# Designing an antibody Fv against a YciI family protein

The target is a YciI family protein from Telluribacter, or possibly one domain of it.

Target sequence: MLYVIHAYDYTDEQALQRRLEVRPQHLETVRQLKADGHFVIGGALLSPDDQMIGSMMVVDFADETSLRQWLDHDPYVQGRVWEKIDVKPFREAKV

Starting Fv: VH: QVQLQQSGAEVKKPGESLKISCEASGYTFDYYIIGWVRQMPGKGLEWMGIIDTDDSITRYSPPFQGQVTITADRSITTAYLEWSSLKASDTAMYYCARLDVKGGTLGYDPWGQGTLVTVSS VL: DIQMTQSPDSLAVSLGERATINCESSQTLLDSLTGKIRLAWYQQKPGQPPKLLISWASTRASGVPDRFSGSGSGTSFTLTISSLQAEDVAVYYCQQNYVVRTTFGQGTRLEIK

The site follows a helical stretch from Q14 to R31. Around it lie the loop residues Y10, D12, E13, D50 to M52 and R80, and the strand residues A44 and L46. Binder residues are marked VH or VL and numbered sequentially along each chain; unmarked residues belong to the target.

None of these antibodies has been made or assayed, so every structure and every effect on binding is a prediction. Each variant is compared with the working design, the best one so far.

## The binder loops around Q17 and E21

VL V100, in CDR-L3, rests against L16 and Q17, and its backbone hydrogen-bonds to Q17. What does the longer side chain of VL V100L do? Predicted binding is essentially unchanged, and valine stays. Leucine keeps those contacts and reaches L20, but VH V101 leaves P24, which may cancel the benefit.

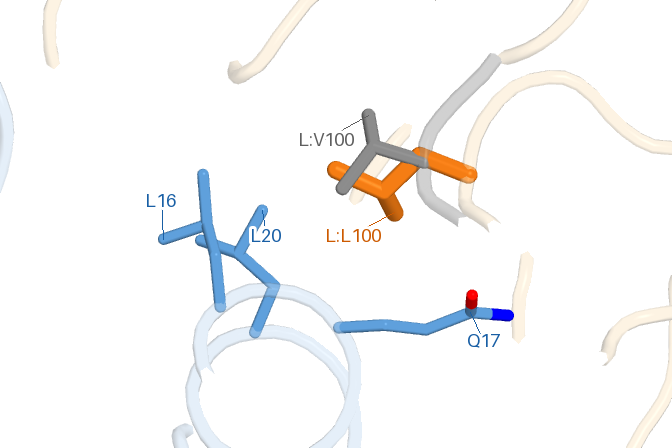
VL V100L beside L16, Q17 and L20, with the old side chain gray, the new one orange and target residues blue. These views use one predicted model apiece and draw its polar contacts as dashes; the text follows the consensus of the predictions, so the two can differ.

In CDR-L1, VL R38 forms a salt bridge with E21. What happens when VL R38Y removes its charge? The substitution is predicted to be harmless but no help, so it is not kept. Tyrosine lies against Q17 and E21 and hydrogen-bonds to E21, while VL K36 takes over the salt bridge, plausibly compensating.

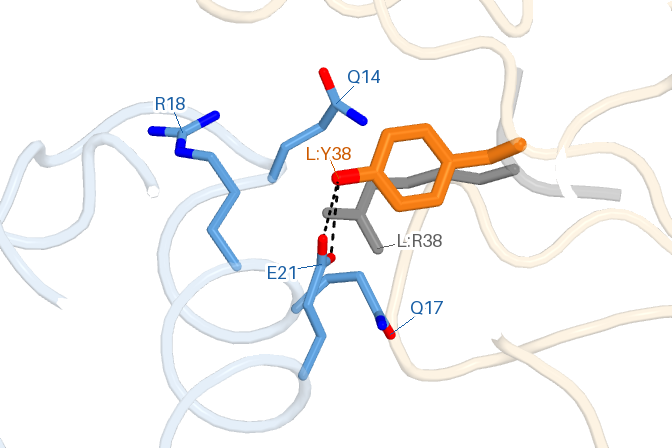
VL R38Y with Q14, Q17, R18 and E21.

VH V101, in CDR-H3, touches E21 and P24. How does VH V101T fare together with VL R38Y, which again replaces E21's partner? Predicted binding stays level, and neither is adopted. Threonine gives up P24 but hydrogen-bonds to the E21 backbone and, through its own backbone, to Q25. VL Y38 and VL K36 behave as before. The exchanges appear to balance.

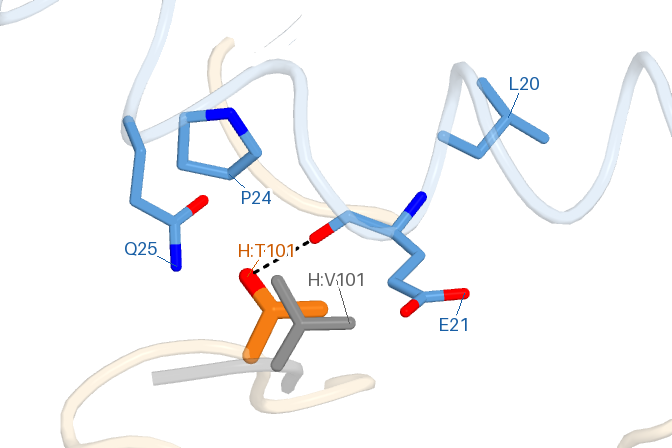
VH V101T with L20, E21, P24 and Q25.

## CDR-H1 and CDR-H2, from R23 to R31

VH Y31 covers P24 and L27, and VH V101 meets E21 and P24. What if both become more polar, through VH Y31H and VH V101N? The pair is predicted to be harmful and is dropped. Histidine only grazes P24, and asparagine hydrogen-bonds to E21 but leaves P24. Uncovering the nonpolar P24 and L27 is a likely cost, though the two substitutions cannot be separated.

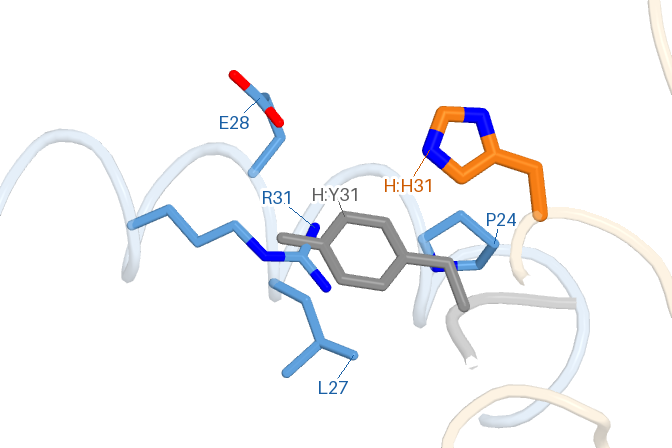
VH Y31H with P24, L27, E28 and R31.

What about an acid in place of that tyrosine over P24 and L27? VH Y31D comes with VH I50Q, at a position with no steady target contact. This variant is expected to be a weaker binder and is set aside. Aspartate keeps P24 and pairs with R31 but loses L27, while glutamine merely brushes L20. VH D54 also pairs with R23, yet the new salt bridges apparently do not repay the lost packing.

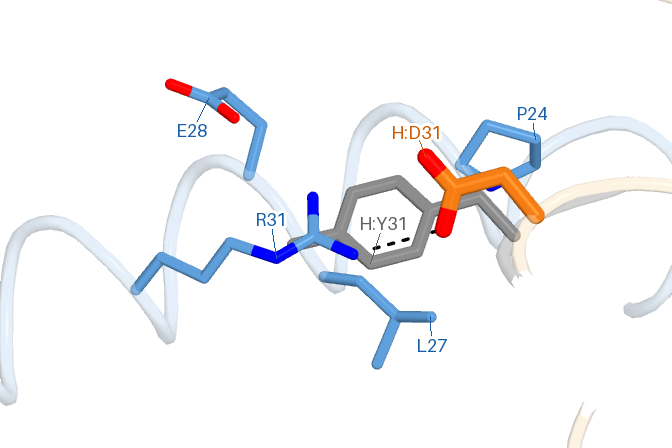
VH Y31D with P24, L27, E28 and R31.

VH D30 hardly reaches R23, and VH D55 has no steady partner. What follows from replacing these two acids, with VH D30T and VH D55M? Predicted binding is improved, and both enter the working design. Threonine only skims L27, but methionine settles against A44, L46 and M52, a nonpolar patch poorly suited to aspartate. VH D54 gains a salt bridge to R23, and VH Y31 reaches E28. Methionine is the likelier contributor, although it is not tried alone.

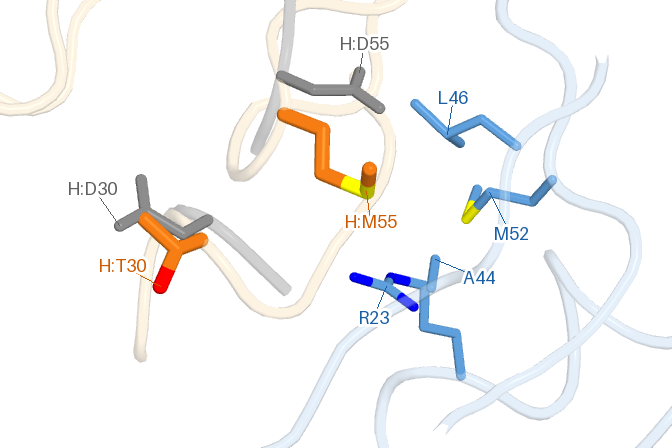
VH D55M and VH D30T with R23, A44, L46 and M52.

## Along the helix, from L16 to E28

In this new setting VL R38 still pairs with E21. How does VL R38Y do here? Predicted binding is again unchanged, and arginine remains. Tyrosine hydrogen-bonds to E21 and VL K36 supplies the salt bridge. VL Q27 gains a hydrogen bond to E13, but VL L33 loses contacts with R18 and R80, which may even things out.

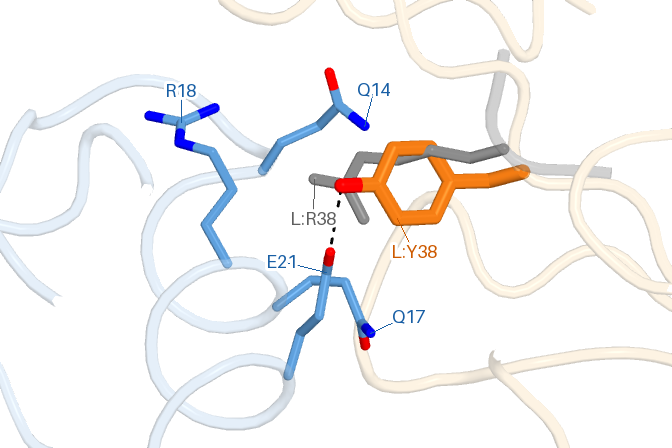
VL R38Y with Q14, Q17, R18 and E21.

VL V100 now touches L20 as well as L16 and Q17. What does VL V100L make of that? It gives a predicted loss, so valine stays. Leucine holds L20 and a backbone hydrogen bond to Q17 but stops packing against L16 and Q17. With valine already reaching L20, the extra length seems to add nothing and to fit less well.

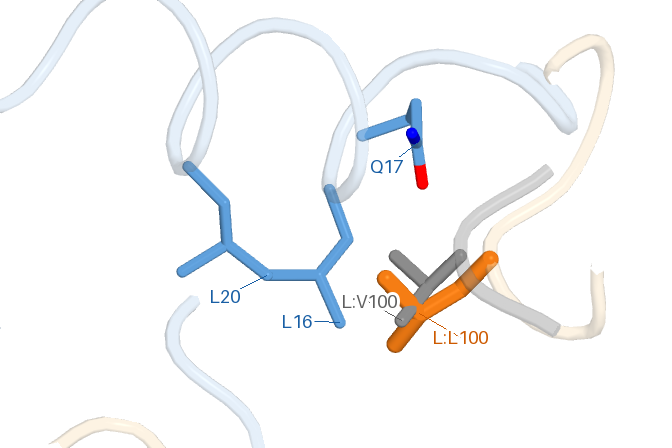
VL V100L with L16, Q17 and L20.

In CDR-H3, VH V101 contacts E21, P24 and, by its backbone, Q25, while VH L106 leans on E21. What do VH V101L and VH L106K do beside that glutamate? Predicted binding is reduced, and both are discarded. Leucine shifts to L20 and P24, and lysine finds no steady partner, so neither holds E21. VH M55 also loses L46 and M52. A nearby opposite charge evidently does not guarantee a salt bridge.

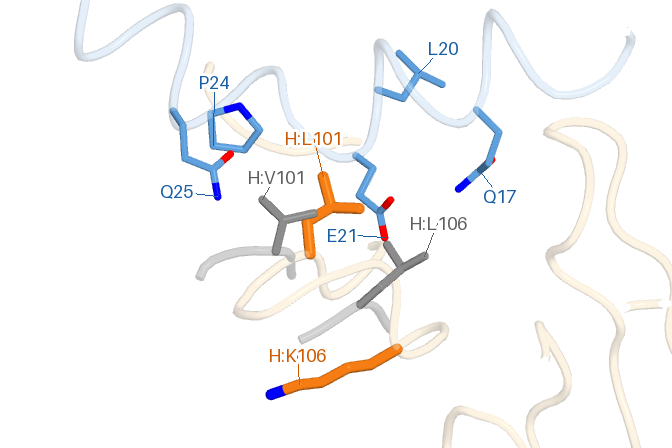
VH V101L and VH L106K with Q17, L20, E21, P24 and Q25.

VH Y31 now spans P24, L27 and E28, hydrogen-bonding to the last, and VH D54 pairs with R23. What is the effect of VH Y31W with VH D54S? The pair is predicted to be harmless, without a gain, and is not retained. Tryptophan covers L27, E28 and R31, while serine scarcely meets R23. Either both substitutions are tolerated, or the large ring offsets the lost salt bridge.

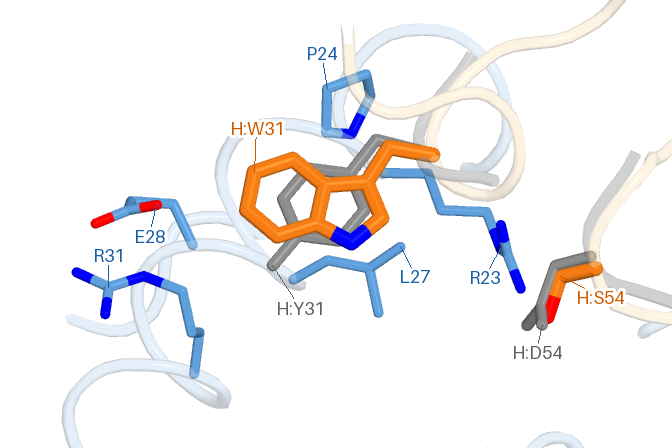
VH Y31W and VH D54S with R23, P24, L27, E28 and R31.

VL N97 has only a glancing contact with Q17, and VH V101 still meets E21, P24 and Q25. What happens with VL N97Y and VH V101T together? The result is a predicted gain, and both are carried forward. Threonine stays against E21 and hydrogen-bonds to Q25, while tyrosine still only grazes Q17. VH M55 moves from L46 and M52 to R23 and G43. The hydroxyl may suit its polar neighbors, but VH V101T brought no gain alongside VL R38Y, so the credit is uncertain.

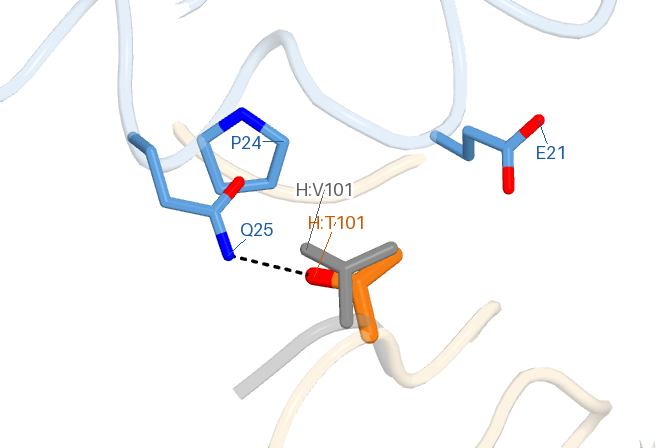
VH V101T with E21, P24 and Q25.

## The VL loops and the VH residues near L20

VL Y98 lies against Q14, and VH I50 just reaches L20. What comes of VL Y98D with VH I50T? Predicted binding is sharply reduced, and the pair is rejected. No reliable bound arrangement emerges, so the new contacts are unknown. Removing a ring and adding an acid near D12 and E13 could be responsible, but VH I50T may share the blame.

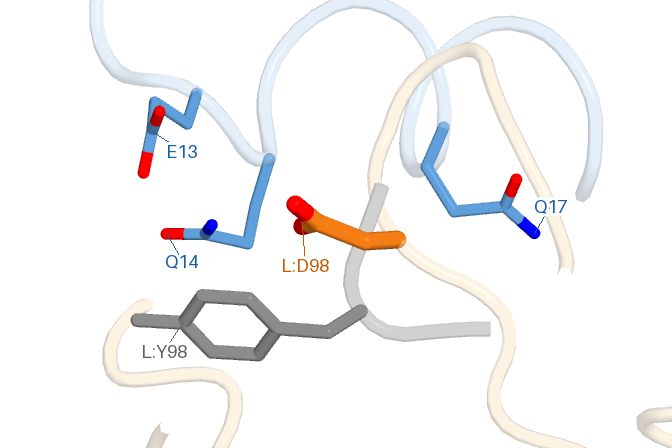
VL Y98D, laid onto the earlier design's pose, with E13, Q14 and Q17.

VH I33 makes light contact with L20, and VL R38 pairs with E21. How do two aromatic substitutions, VH I33W and VL R38F, perform? They are predicted to be harmful and are left behind. Tryptophan does pack against L20, but phenylalanine meets only Q17 and has no group to bond with E21. VH Y31 loses E28 and VH D52 loses its salt bridge to R23, so the bulky tryptophan may also unsettle its neighbors.

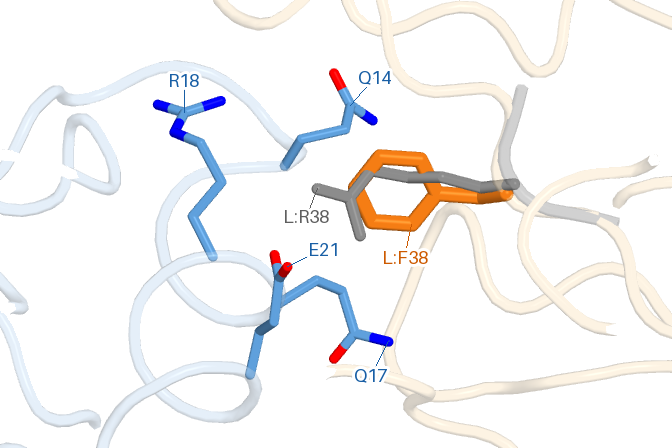
VL R38F with Q14, Q17, R18 and E21.

The adjacent tyrosines VL Y97 and VL Y98 brush Q17 and rest on Q14, respectively. What do VL Y97G and VL Y98F change? The variant is expected to be a weaker binder, so both tyrosines stay. Phenylalanine leaves Q14 and only skims Q17 and E21, while glycine remains marginal at Q17. The missing hydroxyl, a more flexible loop, or both could explain it.

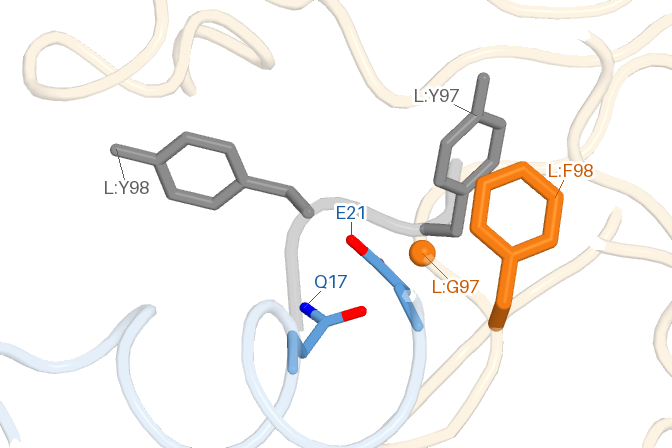
VL Y98F and VL Y97G with Q17 and E21, the old binder laid onto the new pose.

VL R38 remains paired with E21, now in a design carrying VL Y97 and VH T101. What does VL R38Y do in this company? Here predicted binding is reduced, and arginine is kept. Tyrosine touches only Q17, although VL K36 again pairs with E21. In every level result tyrosine hydrogen-bonded to E21, so its tolerance may depend on that bond.

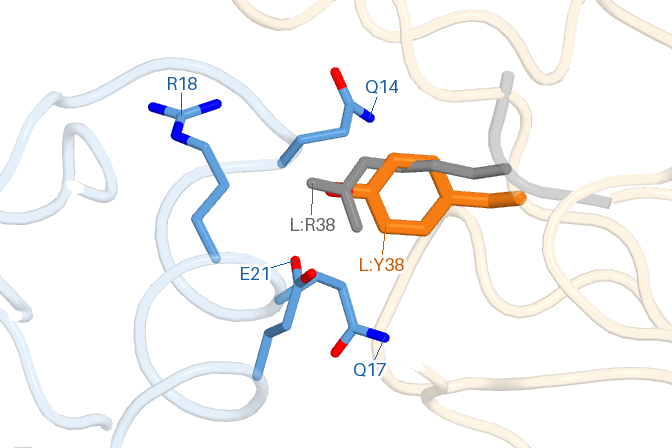
VL R38Y with Q14, Q17, R18 and E21.

VL L33 sits against Y10 and R18, and VL V100 against L16, Q17 and L20. What is the outcome of VL L33R with VL V100L? It is a large predicted loss, and neither is kept. Arginine pairs with D12 but leaves Y10 and crowds the like charge of R18. Leucine retains only L16, and VH D54 loses R23. Repulsion probably compounds the poor leucine fit seen earlier.

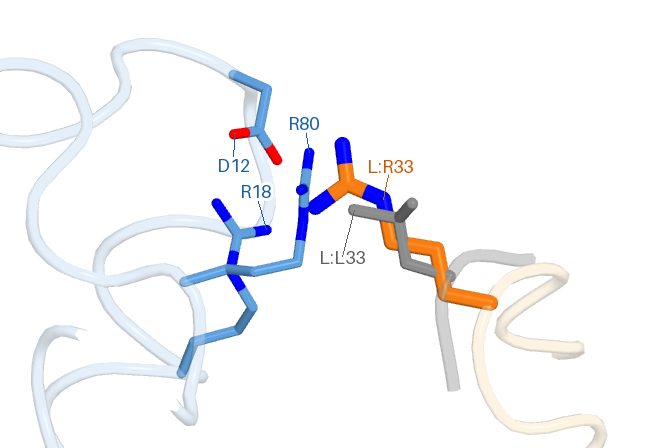
VL L33R with D12, R18 and R80, the old binder laid onto the new pose.

## The edge of CDR-L3, then CDR-H2 and CDR-H3

VL R101 has no steady contact with the target. What does reversing its charge with VL R101D do? The substitution is predicted to be helpful and joins the working design. Aspartate makes no steady contact either. Elsewhere, VH M55 returns to M52 from R23 and G43, and VH T101 hydrogen-bonds to the E21 backbone. The contacts do not clearly explain the gain; an indirect effect on loop shape or electrostatics is possible.

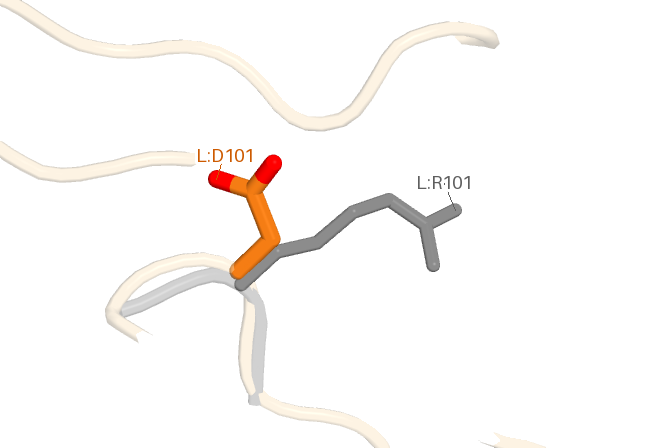
VL R101D, with no target residue close enough to be drawn.

VH D52 forms a salt bridge with R23, and VH L106 rests on E21. What if both become phenylalanine, as VH D52F and VH L106F? This variant is expected to be a stronger binder and becomes the working design. VH F52 nestles among L20, R23 and M52, VH F106 stays on E21, and VH I57 moves to L46. With VH D54 still pairing with R23, a ring against this largely nonpolar surface may be worth more than a second acid, though neither substitution is isolated.

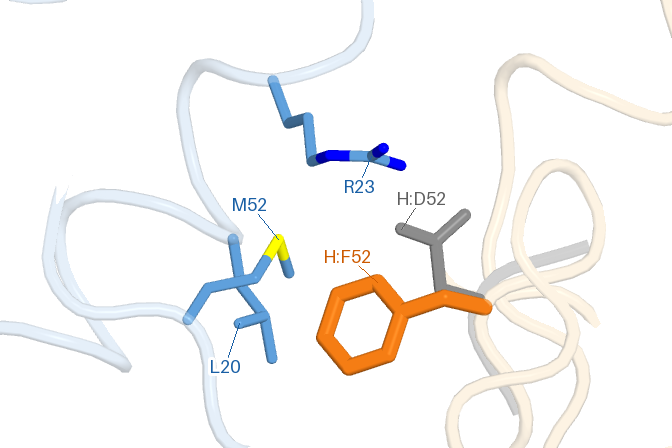
VH D52F with L20, R23 and M52.

## What the target asks of a binder

That variant is the best overall. It carries VH D30T, D52F, D55M, V101T and L106F, with VL N97Y and R101D. Its modelled interface is confident, and its predicted binding is greatly improved over the start.

Final Fv: VH: QVQLQQSGAEVKKPGESLKISCEASGYTFTYYIIGWVRQMPGKGLEWMGIIFTDMSITRYSPPFQGQVTITADRSITTAYLEWSSLKASDTAMYYCARLDTKGGTFGYDPWGQGTLVTVSS VL: DIQMTQSPDSLAVSLGERATINCESSQTLLDSLTGKIRLAWYQQKPGQPPKLLISWASTRASGVPDRFSGSGSGTSFTLTISSLQAEDVAVYYCQQYYVVDTTFGQGTRLEIK

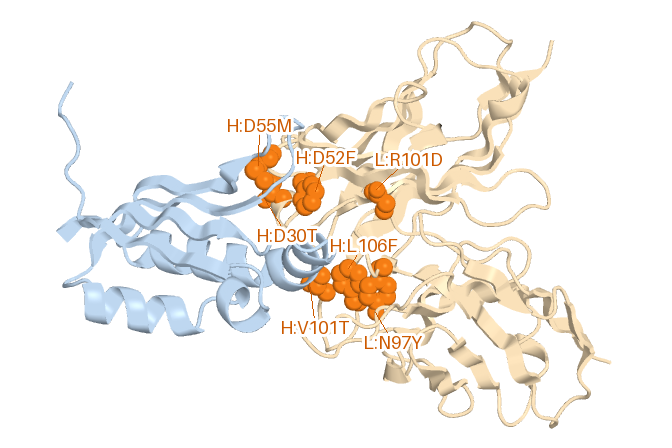
The final complex, with the target pale blue, the binder pale orange and side chains that differ from the start as orange spheres.

On the VH side, the predictions favor nonpolar coverage of L20, A44, L46 and M52, with phenylalanine at VH 52 and methionine at VH 55, supported by VH I33 and VH I57. They favor a large aromatic at VH 31 over L27 and E28, and threonine at VH 101 with phenylalanine at VH 106 against E21. Most of these preferences come from paired substitutions, so individual contributions remain uncertain.

On the VL side, they favor arginine at VL 38 to pair with E21, leucine at VL 33 against Y10, tyrosines at VL 97 and VL 98 by Q17 and Q14, and a compact valine at VL 100 against L16, Q17 and L20. Aspartate is preferred to arginine at VL 101, despite making no steady contact.

The predictions argue against trading well-seated rings for small polar groups, lengthening VL 100, leaving VL 38 unable to bond with E21, and placing a positive charge beside R18. A new salt bridge is no assurance of a predicted gain here, especially when it costs nonpolar packing.